Designing a nanobody against a Mortierellaceae endoglucanase

The most distinctive residue at this site is a tryptophan. It sits on a strand of an endoglucanase from Mortierellaceae, with a phenylalanine, a tyrosine and a cysteine close by. Around this aromatic patch the surface is mostly threonine and glycine, which offer hydroxyls and exposed backbone but little to grip.

Target, the endoglucanase: MGTFDSTPPGAPLCKHPGASTKATRVMAGKSLATTYTIGAKHGGGHCQWAISYDQGKTSVVIHTLIRECLRGATDGGTFSIPVPIPKGLPNGKATFMWIWNNAIGNRELYCNCAEIEIVGGSNVKKYTGVAPLIANYGPGSVKIPEFATNALPDGSEAFKKRKNITITKP

The tryptophan is W98; its neighbors include F96, Y36 and C113. The threonines T34, T35 and T37 run along one strand, and G76, G77 and T78 form another stretch, with the acidic D75 beside it.

The binder is a nanobody, a single antibody domain that makes contact mainly through three loops, CDR1 to CDR3. Residues are numbered sequentially along each chain.

Starting nanobody: QVQLQESGGGLVQAGGSLRLSCAASGSLVSKNAVTWYRQAPGKQREWVATMFASGREKYASSVEGRFTLSRDNAKNTVYLQMNSLKPEDTAVYYCNLNYAFRAYWGQGTQVTVSS

Here is the predicted structure of the unmutated complex.
Amino acid sequence: MGTFDSTPPGAPLCKHPGASTKATRVMAGKSLATTYTIGAKHGGGHCQWAISYDQGKTSVVIHTLIRECLRGATDGGTFSIPVPIPKGLPNGKATFMWIWNNAIGNRELYCNCAEIEIVGGSNVKKYTGVAPLIANYGPGSVKIPEFATNALPDGSEAFKKRKNITITKP
Amino acid sequence: QVQLQESGGGLVQAGGSLRLSCAASGSLVSKNAVTWYRQAPGKQREWVATMFASGREKYASSVEGRFTLSRDNAKNTVYLQMNSLKPEDTAVYYCNLNYAFRAYWGQGTQVTVSS
């Protein structure tokens, strides 16, 4: 989970290492500080954070940054992003997903995942939001063009077309 | 539990060499980026060098050509070989590993370079 290589078309979005670590407890209704070591920031781009209760089979977006993701990161160094955790999320074990489409360079999708335990959230088992946009993920996927800091098009319109989903905690 | 431990610091004369070690728990060194930072008194923590899981290395311009990363995956350890040391390299050196969106830090090892 340390290196953020692009996710090849058809590969699982969550890359599961062989070693396991206990799930991090995450307080619903608060921001989670997430930390990244980035080899190349590729001008930043668009990021989505999503939650799954079925090991990635279905997921719902909880936070989106358009154009501004990783903008301030230094290549090789550590960068932190606060991610708001909705109060309404079902309590319990979940997969926390980070999905990144870079601004500059090859048209790629980056994804990384971690196991978390949500506390202080909801006892209701369902949560409704939008499904993640999966772009630059092979020939049939939505395409996000290369874009400079203030340039258009930047592919951001595709994020407005994400479909509604209701996920269910088993 | 992720744990990091630095070692190898000490006092050395300018022009000398030291080798720092960062030992990590589990198999994390082969699968994660390991980063060296340093902090001199009264200064902000400064990035020094990163060993990526791929084996690619990146260095801050202030140390490039003098410091060299290496690793031993069987010992779960990253090394920082520091040559041609200068008084300006005096600092506490920290290793860092980011795993599951969380930062983990060692307690640091002091490097002092006398003129």

No assay was run: the structures are computed, and every effect on binding is a model's prediction.

1. The first mutant carried Y to R at position 99 and F to Y at position 101, both in CDR3. Binder Y99 had only grazed the target's A19 and T21. Binder F101 was a major contact, lying against T34, Y36, F96, W98, N112, C113 and A114 while its backbone paired with that of T35. In the double mutant, the predicted interaction with the target was weakened. The model gave no dependable placement for either new side chain. Tyrosine adds a polar hydroxyl where phenylalanine met a largely nonpolar patch, which may have hurt, but the arginine came with it.

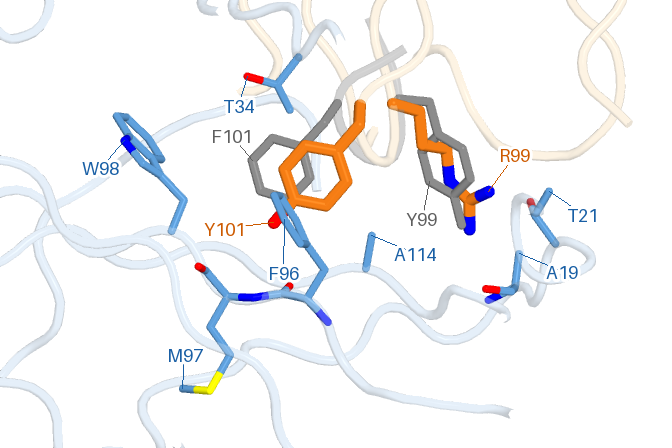
Binder mutations Y99R and F101Y near target residues A19, T21, T34, F96, W98 and A114, laid onto the earlier pose, with old side chains gray, new ones orange and target residues blue. Only one of the repeated predictions is pictured each time, with dashes for its possible hydrogen bonds; the text counts only contacts that most of the models share.

2. The next mutant combined T to N at position 50 and R to Y at position 56, both in CDR2, with R to H at position 102 in CDR3. Binder T50 used its side chain to hydrogen-bond the backbone of target G76, R56 had no lasting contact, and R102 lay against T24. Modeling suggested that, upon these three changes, the binder lost affinity for the target. None of the new residues could be placed with confidence, so the contacts don't say which one was responsible.

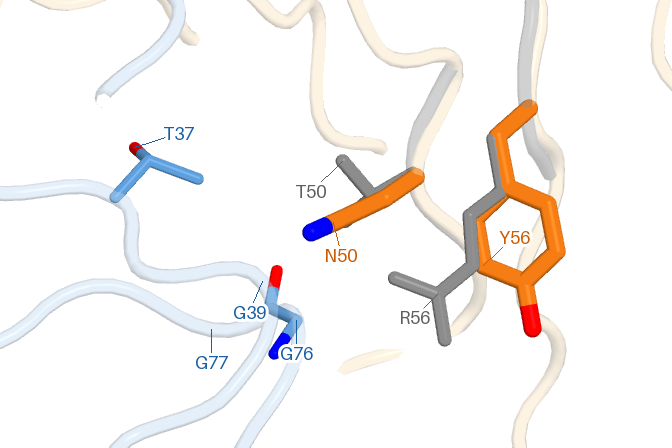
Binder mutations T50N and R56Y near target residues T37, G39, G76 and G77, laid onto the earlier pose.

3. Here F became P at position 101 and R became F at position 102. The old F101 covered the aromatic patch, and R102 touched only target T24. Following this pair of mutations, the binder is predicted to bind the target much more tightly, and it became the best design so far. P101 kept T34, Y36, F96 and W98, along with the backbone pairing to T35, but gave up N112, C113 and A114. F102 now met T24, L32, F96, A114 and I116. The whole pose shifted: R56 and N98 gained hydrogen bonds to the backbones of G39 and T35, while K58 lost its salt bridge with D75. A likely contributor is the nonpolar F102 meeting nonpolar target residues, though the shift blurs the accounting.

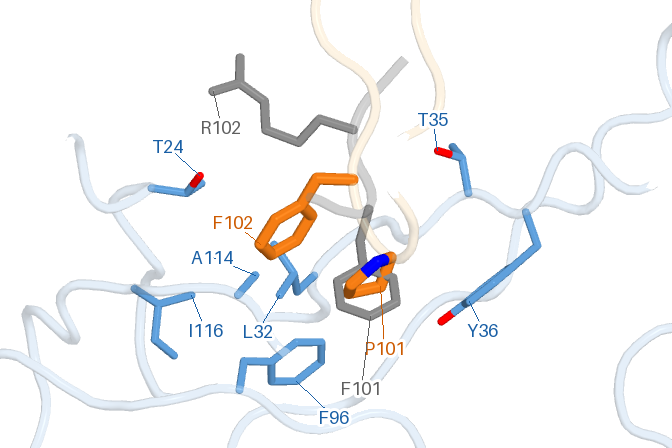
Binder mutations F101P and R102F near target residues T24, L32, T35, Y36, F96, A114 and I116.

4. Two CDR1 mutations came next: A to G at position 33 and T to V at position 35. Binder A33 rested against target T37, and binder T35 came only lightly near the same residue. Should both be adopted, the model expects the target to be held far more weakly. It offered no trustworthy position for either residue. Glycine has no side chain to press against T37, which may matter, but the valine can't be ruled out from this mutant.

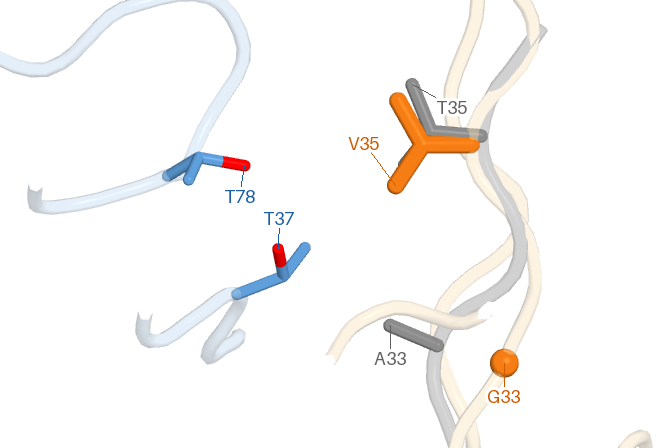
Binder mutations A33G and T35V near target residues T37 and T78, laid onto the earlier pose.

5. This mutant paired A to E at position 33 with Y to I at position 99. A33 still leaned on target T37, while Y99 now packed against H16 and hydrogen-bonded its backbone. Relative to the best design so far, the pair makes the binder a much poorer predicted binder of the target. Neither replacement had a reliable modeled position. Isoleucine cannot make the tyrosine's side-chain hydrogen bond, and glutamate brings bulk and charge to a spot held by a small alanine; either could contribute.

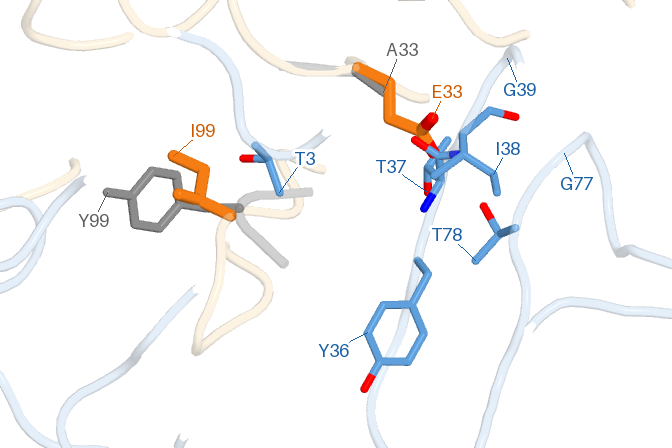
Binder mutations A33E and Y99I near target residues T3, T37, I38, G39 and T78, laid onto the earlier pose.

6. Three mutations were combined: T to S at position 50, K to Q at position 58 and Y to F at position 104. T50 hydrogen-bonded the backbone of target G76, K58 made light contact with T74 and G76, and Y104 had no steady partner. In the triple mutant, the predicted interaction with the target was greatly weakened. The model could not settle any of the three new residues. Glutamine removes a positive charge near the acidic D75, a possible cost, but the contacts do not isolate it.

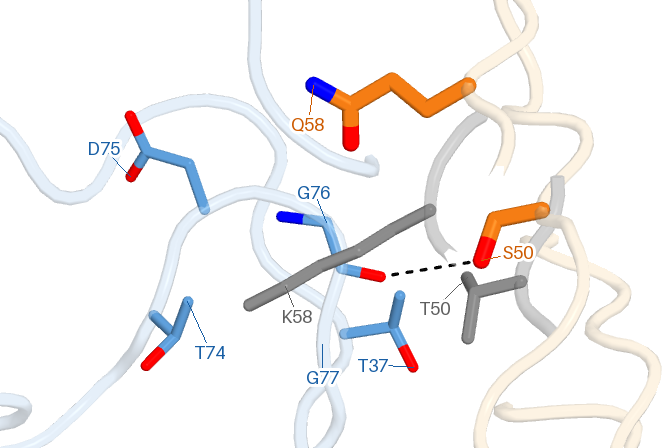
Binder mutations T50S and K58Q near target residues T37, T74, D75, G76 and G77.

7. The next mutant had T to V at position 35, N to L at position 96 and F to L at position 102. Binder T35 lightly touched target T37, N96 had no steady contact, and F102 covered T24, L32, F96, A114 and I116. Modeling suggested that, upon these changes, the binder gained affinity for the target, making this the best design so far. L102 kept T24, F96 and A114; V35 and L96 both came lightly near T78. Elsewhere, K58 recovered its salt bridge with D75, and Y37 its hydrogen bond to the backbone of T78. Those recovered contacts may account for part of the gain. Valine at 35 had also appeared in a poorly ranked mutant, so its effect seems to depend on its company.

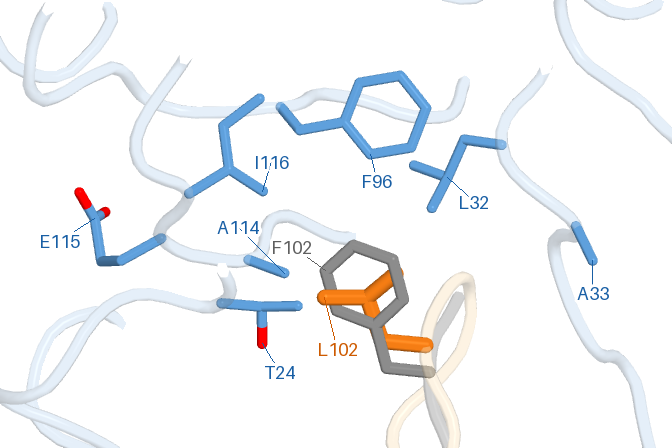
Binder mutation F102L near target residues T24, L32, F96, A114 and I116.

8. This mutant changed L to Y at position 28, K to N at position 58 and N to L at position 98. L28 sat loosely near target A19, and K58 held D75 in a salt bridge. The side chain of N98 hydrogen-bonded the backbones of T35, Y36 and T37, as well as T37's own side chain. Following these mutations, the binder is predicted to bind the target far less tightly. L98 still packed on the same three residues but made no hydrogen bonds, N58 only skimmed D75 and G76, and Y28 came near P17. Leucine cannot hydrogen-bond through its side chain, and asparagine carries no charge to pair with D75, so both probably contributed.

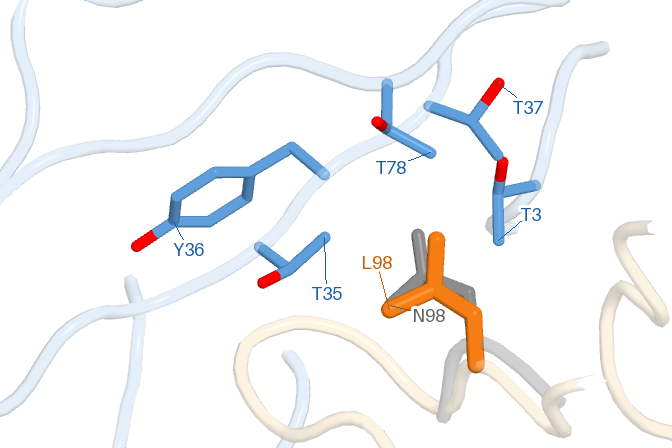
Binder mutation N98L near target residues T3, T35, Y36, T37 and T78.

9. Two CDR3 leucines were replaced: L to E at position 96 and L to F at position 102. L96 lightly touched target T78, and L102 packed on T24, F96 and A114. Should both be adopted, the model expects the target to be held far more weakly. It placed neither residue with confidence. Phenylalanine at 102 had already featured in a best design, so the charged glutamate is the likelier suspect, though the pair was never split.

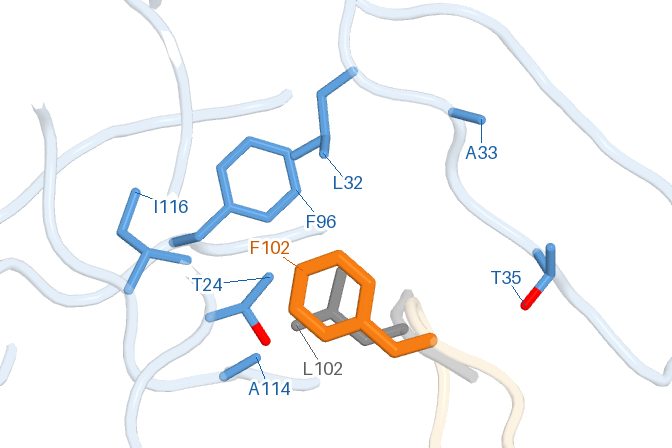
Binder mutation L102F near target residues T24, L32, F96, A114 and I116.

10. Here N became T at position 98 and L became W at position 102. N98 was bonded along the T35 to T37 strand, and L102 lay on T24, F96 and A114. Relative to the best design so far, this pair makes the binder a much poorer predicted binder of the target. T98 touched and hydrogen-bonded only T37. W102 met T24, L32, A114 and I116 but lost F96, and P101 no longer packed on W98. Threonine's shorter side chain probably could not replace asparagine's several hydrogen bonds.

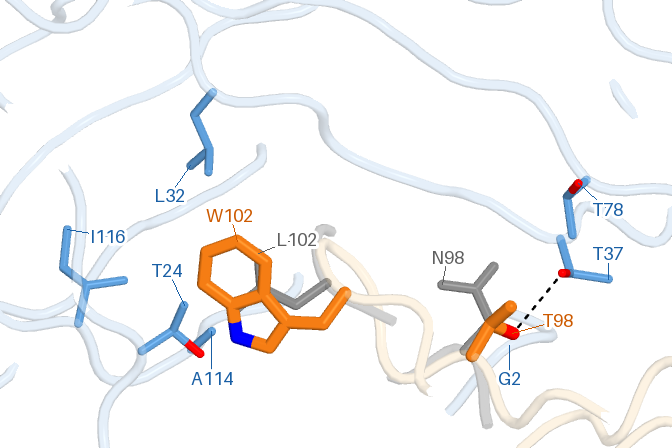
Binder mutations N98T and L102W near target residues T24, L32, T37, A114 and I116.

11. This mutant joined F to W at position 52 in CDR2 with A to T at position 103 in CDR3. F52 packed on target T37, I38 and G39, and A103 on T35. In the double mutant, the predicted interaction with the target was greatly weakened. Yet W52 packed on T3, T37, G39 and G76 and hydrogen-bonded the backbone of T37, while T103 stayed against T35. The contacts do not explain so large a drop.

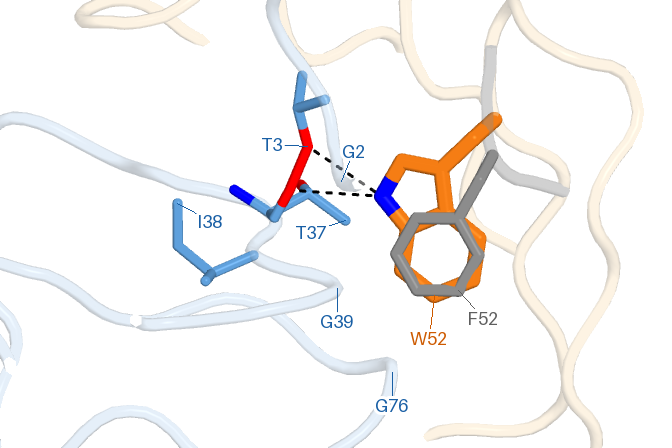
Binder mutation F52W near target residues T3, T37, I38, G39 and G76.

12. Next came A to Q at position 53 and N to Y at position 98. A53 had no steady contact, whereas N98 held the T35 to T37 strand through packing and hydrogen bonds. Modeling suggested that, upon these mutations, the binder lost a great deal of affinity for the target. Neither new side chain found a dependable place. Tyrosine is much larger than asparagine and may not fit the same space.

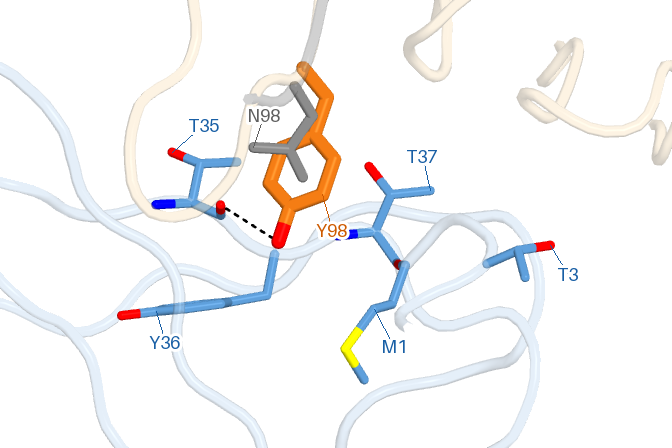
Binder mutation N98Y near target residues M1, T3, T35, Y36 and T37.

13. This mutant took K to R at position 58 and P to F at position 101. K58 paired with target D75; P101 covered T34, Y36, F96 and W98 and shared backbone bonding with T35. Following the two mutations, the binder is predicted to bind the target more tightly, and it became the best design so far. F101 kept everything P101 touched and added N112, C113 and A114. R58 gave up the salt bridge but hydrogen-bonded the backbone of G39 and packed on G76. The pose shifted again, and Q1 lost its contacts with S20 and K22. The larger, aromatic F101 probably helped by covering more of the patch.

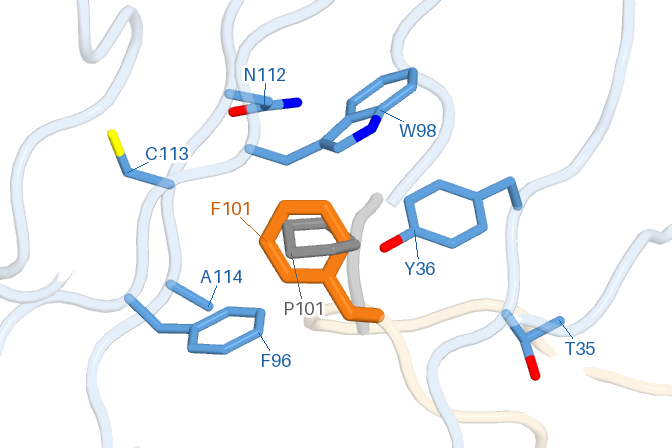
Binder mutation P101F near target residues T35, Y36, F96, W98, N112, C113 and A114.

14. The mutations here were N to I at position 32 and R to W at position 58. N32 barely met target M1, while R58 bonded the backbone of G39 and rested on G76. Should both be adopted, the model expects the target to be held more weakly. W58 packed on G39, D75 and G76 but lost the hydrogen bond, I32 found no steady partner, and L96 came away from T78. Tryptophan also lacks arginine's positive charge, a plausible handicap beside D75.

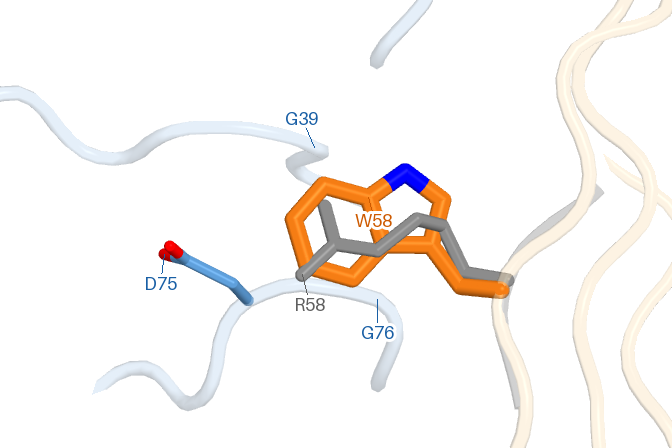
Binder mutation R58W near target residues G39, D75 and G76.

15. This mutant combined N to Y at position 98 with A to T at position 103. N98 hydrogen-bonded the backbones of target T35 and T37 and the side chain of T37, and its own backbone paired with that of M1. A103 packed on T35. Relative to the best design so far, the pair makes the binder a much poorer predicted binder of the target. Neither replacement could be positioned reliably. As before, tyrosine's bulk is a reasonable suspect at 98.

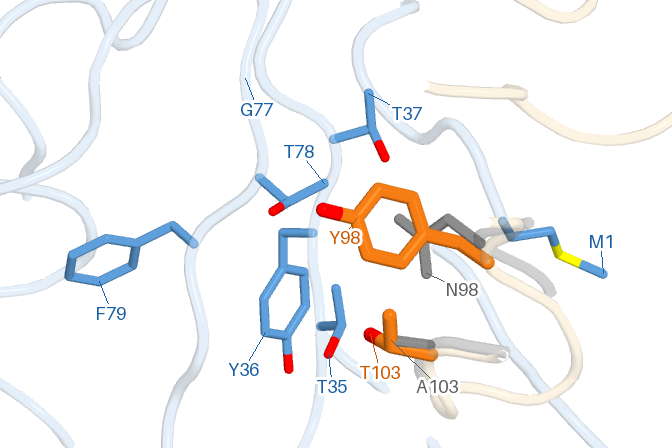
Binder mutations N98Y and A103T near target residues M1, T35, Y36, T37 and T78, laid onto the earlier pose.

The best design overall is the mutant that brought R58 and F101 together. It is predicted to bind far better than the starting nanobody, from which it differs at four positions: V35, R58, L96 and L102. Position 101 is back to its original phenylalanine.

Final nanobody: QVQLQESGGGLVQAGGSLRLSCAASGSLVSKNAVVWYRQAPGKQREWVATMFASGRERYASSVEGRFTLSRDNAKNTVYLQMNSLKPEDTAVYYCLLNYAFLAYWGQGTQVTVSS

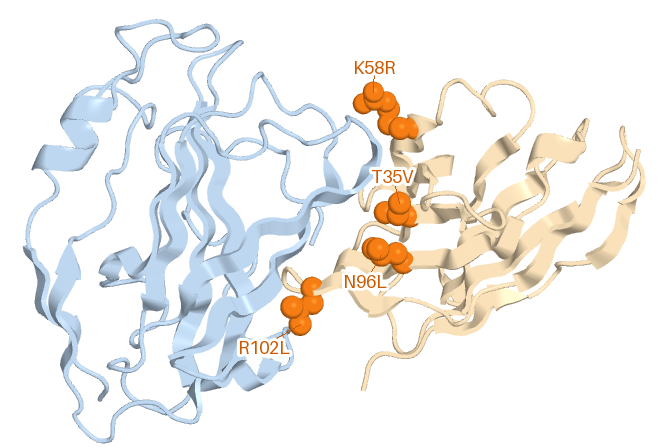
The whole final complex, with the target pale blue, the binder pale orange and the side chains that differ from the start shown as orange spheres.

What does this target want from a binder? The predictions favor a nonpolar CDR3 tip over the patch around F96 and W98. At position 101, phenylalanine covers the most, proline also served in a best design, and tyrosine appeared only in a weaker mutant. At 102, phenylalanine and leucine both featured in improvements, while histidine and tryptophan did not.

Position 98 needs a side chain that can hydrogen-bond along the T35 to T37 strand without being bulky. Asparagine was in every best design, and every mutant with leucine, threonine or tyrosine there fell far behind, though always alongside another mutation.

Near D75 and G76, position 58 favors a positive charge: lysine and arginine both served, while glutamine, asparagine and tryptophan came only in weaker mutants. Threonine at 50, whose side chain bonds to G76, is best left alone, as both serine and asparagine came with losses. Small alanine suits position 33 against T37, and leucine at 96 looks safer than glutamate.

What to avoid, then, is charge or extra bulk against the threonine strand, and the loss of hydrogen-bonding groups that reach the target's backbone. Because mutations always came in groups, these remain leanings that single changes would need to test.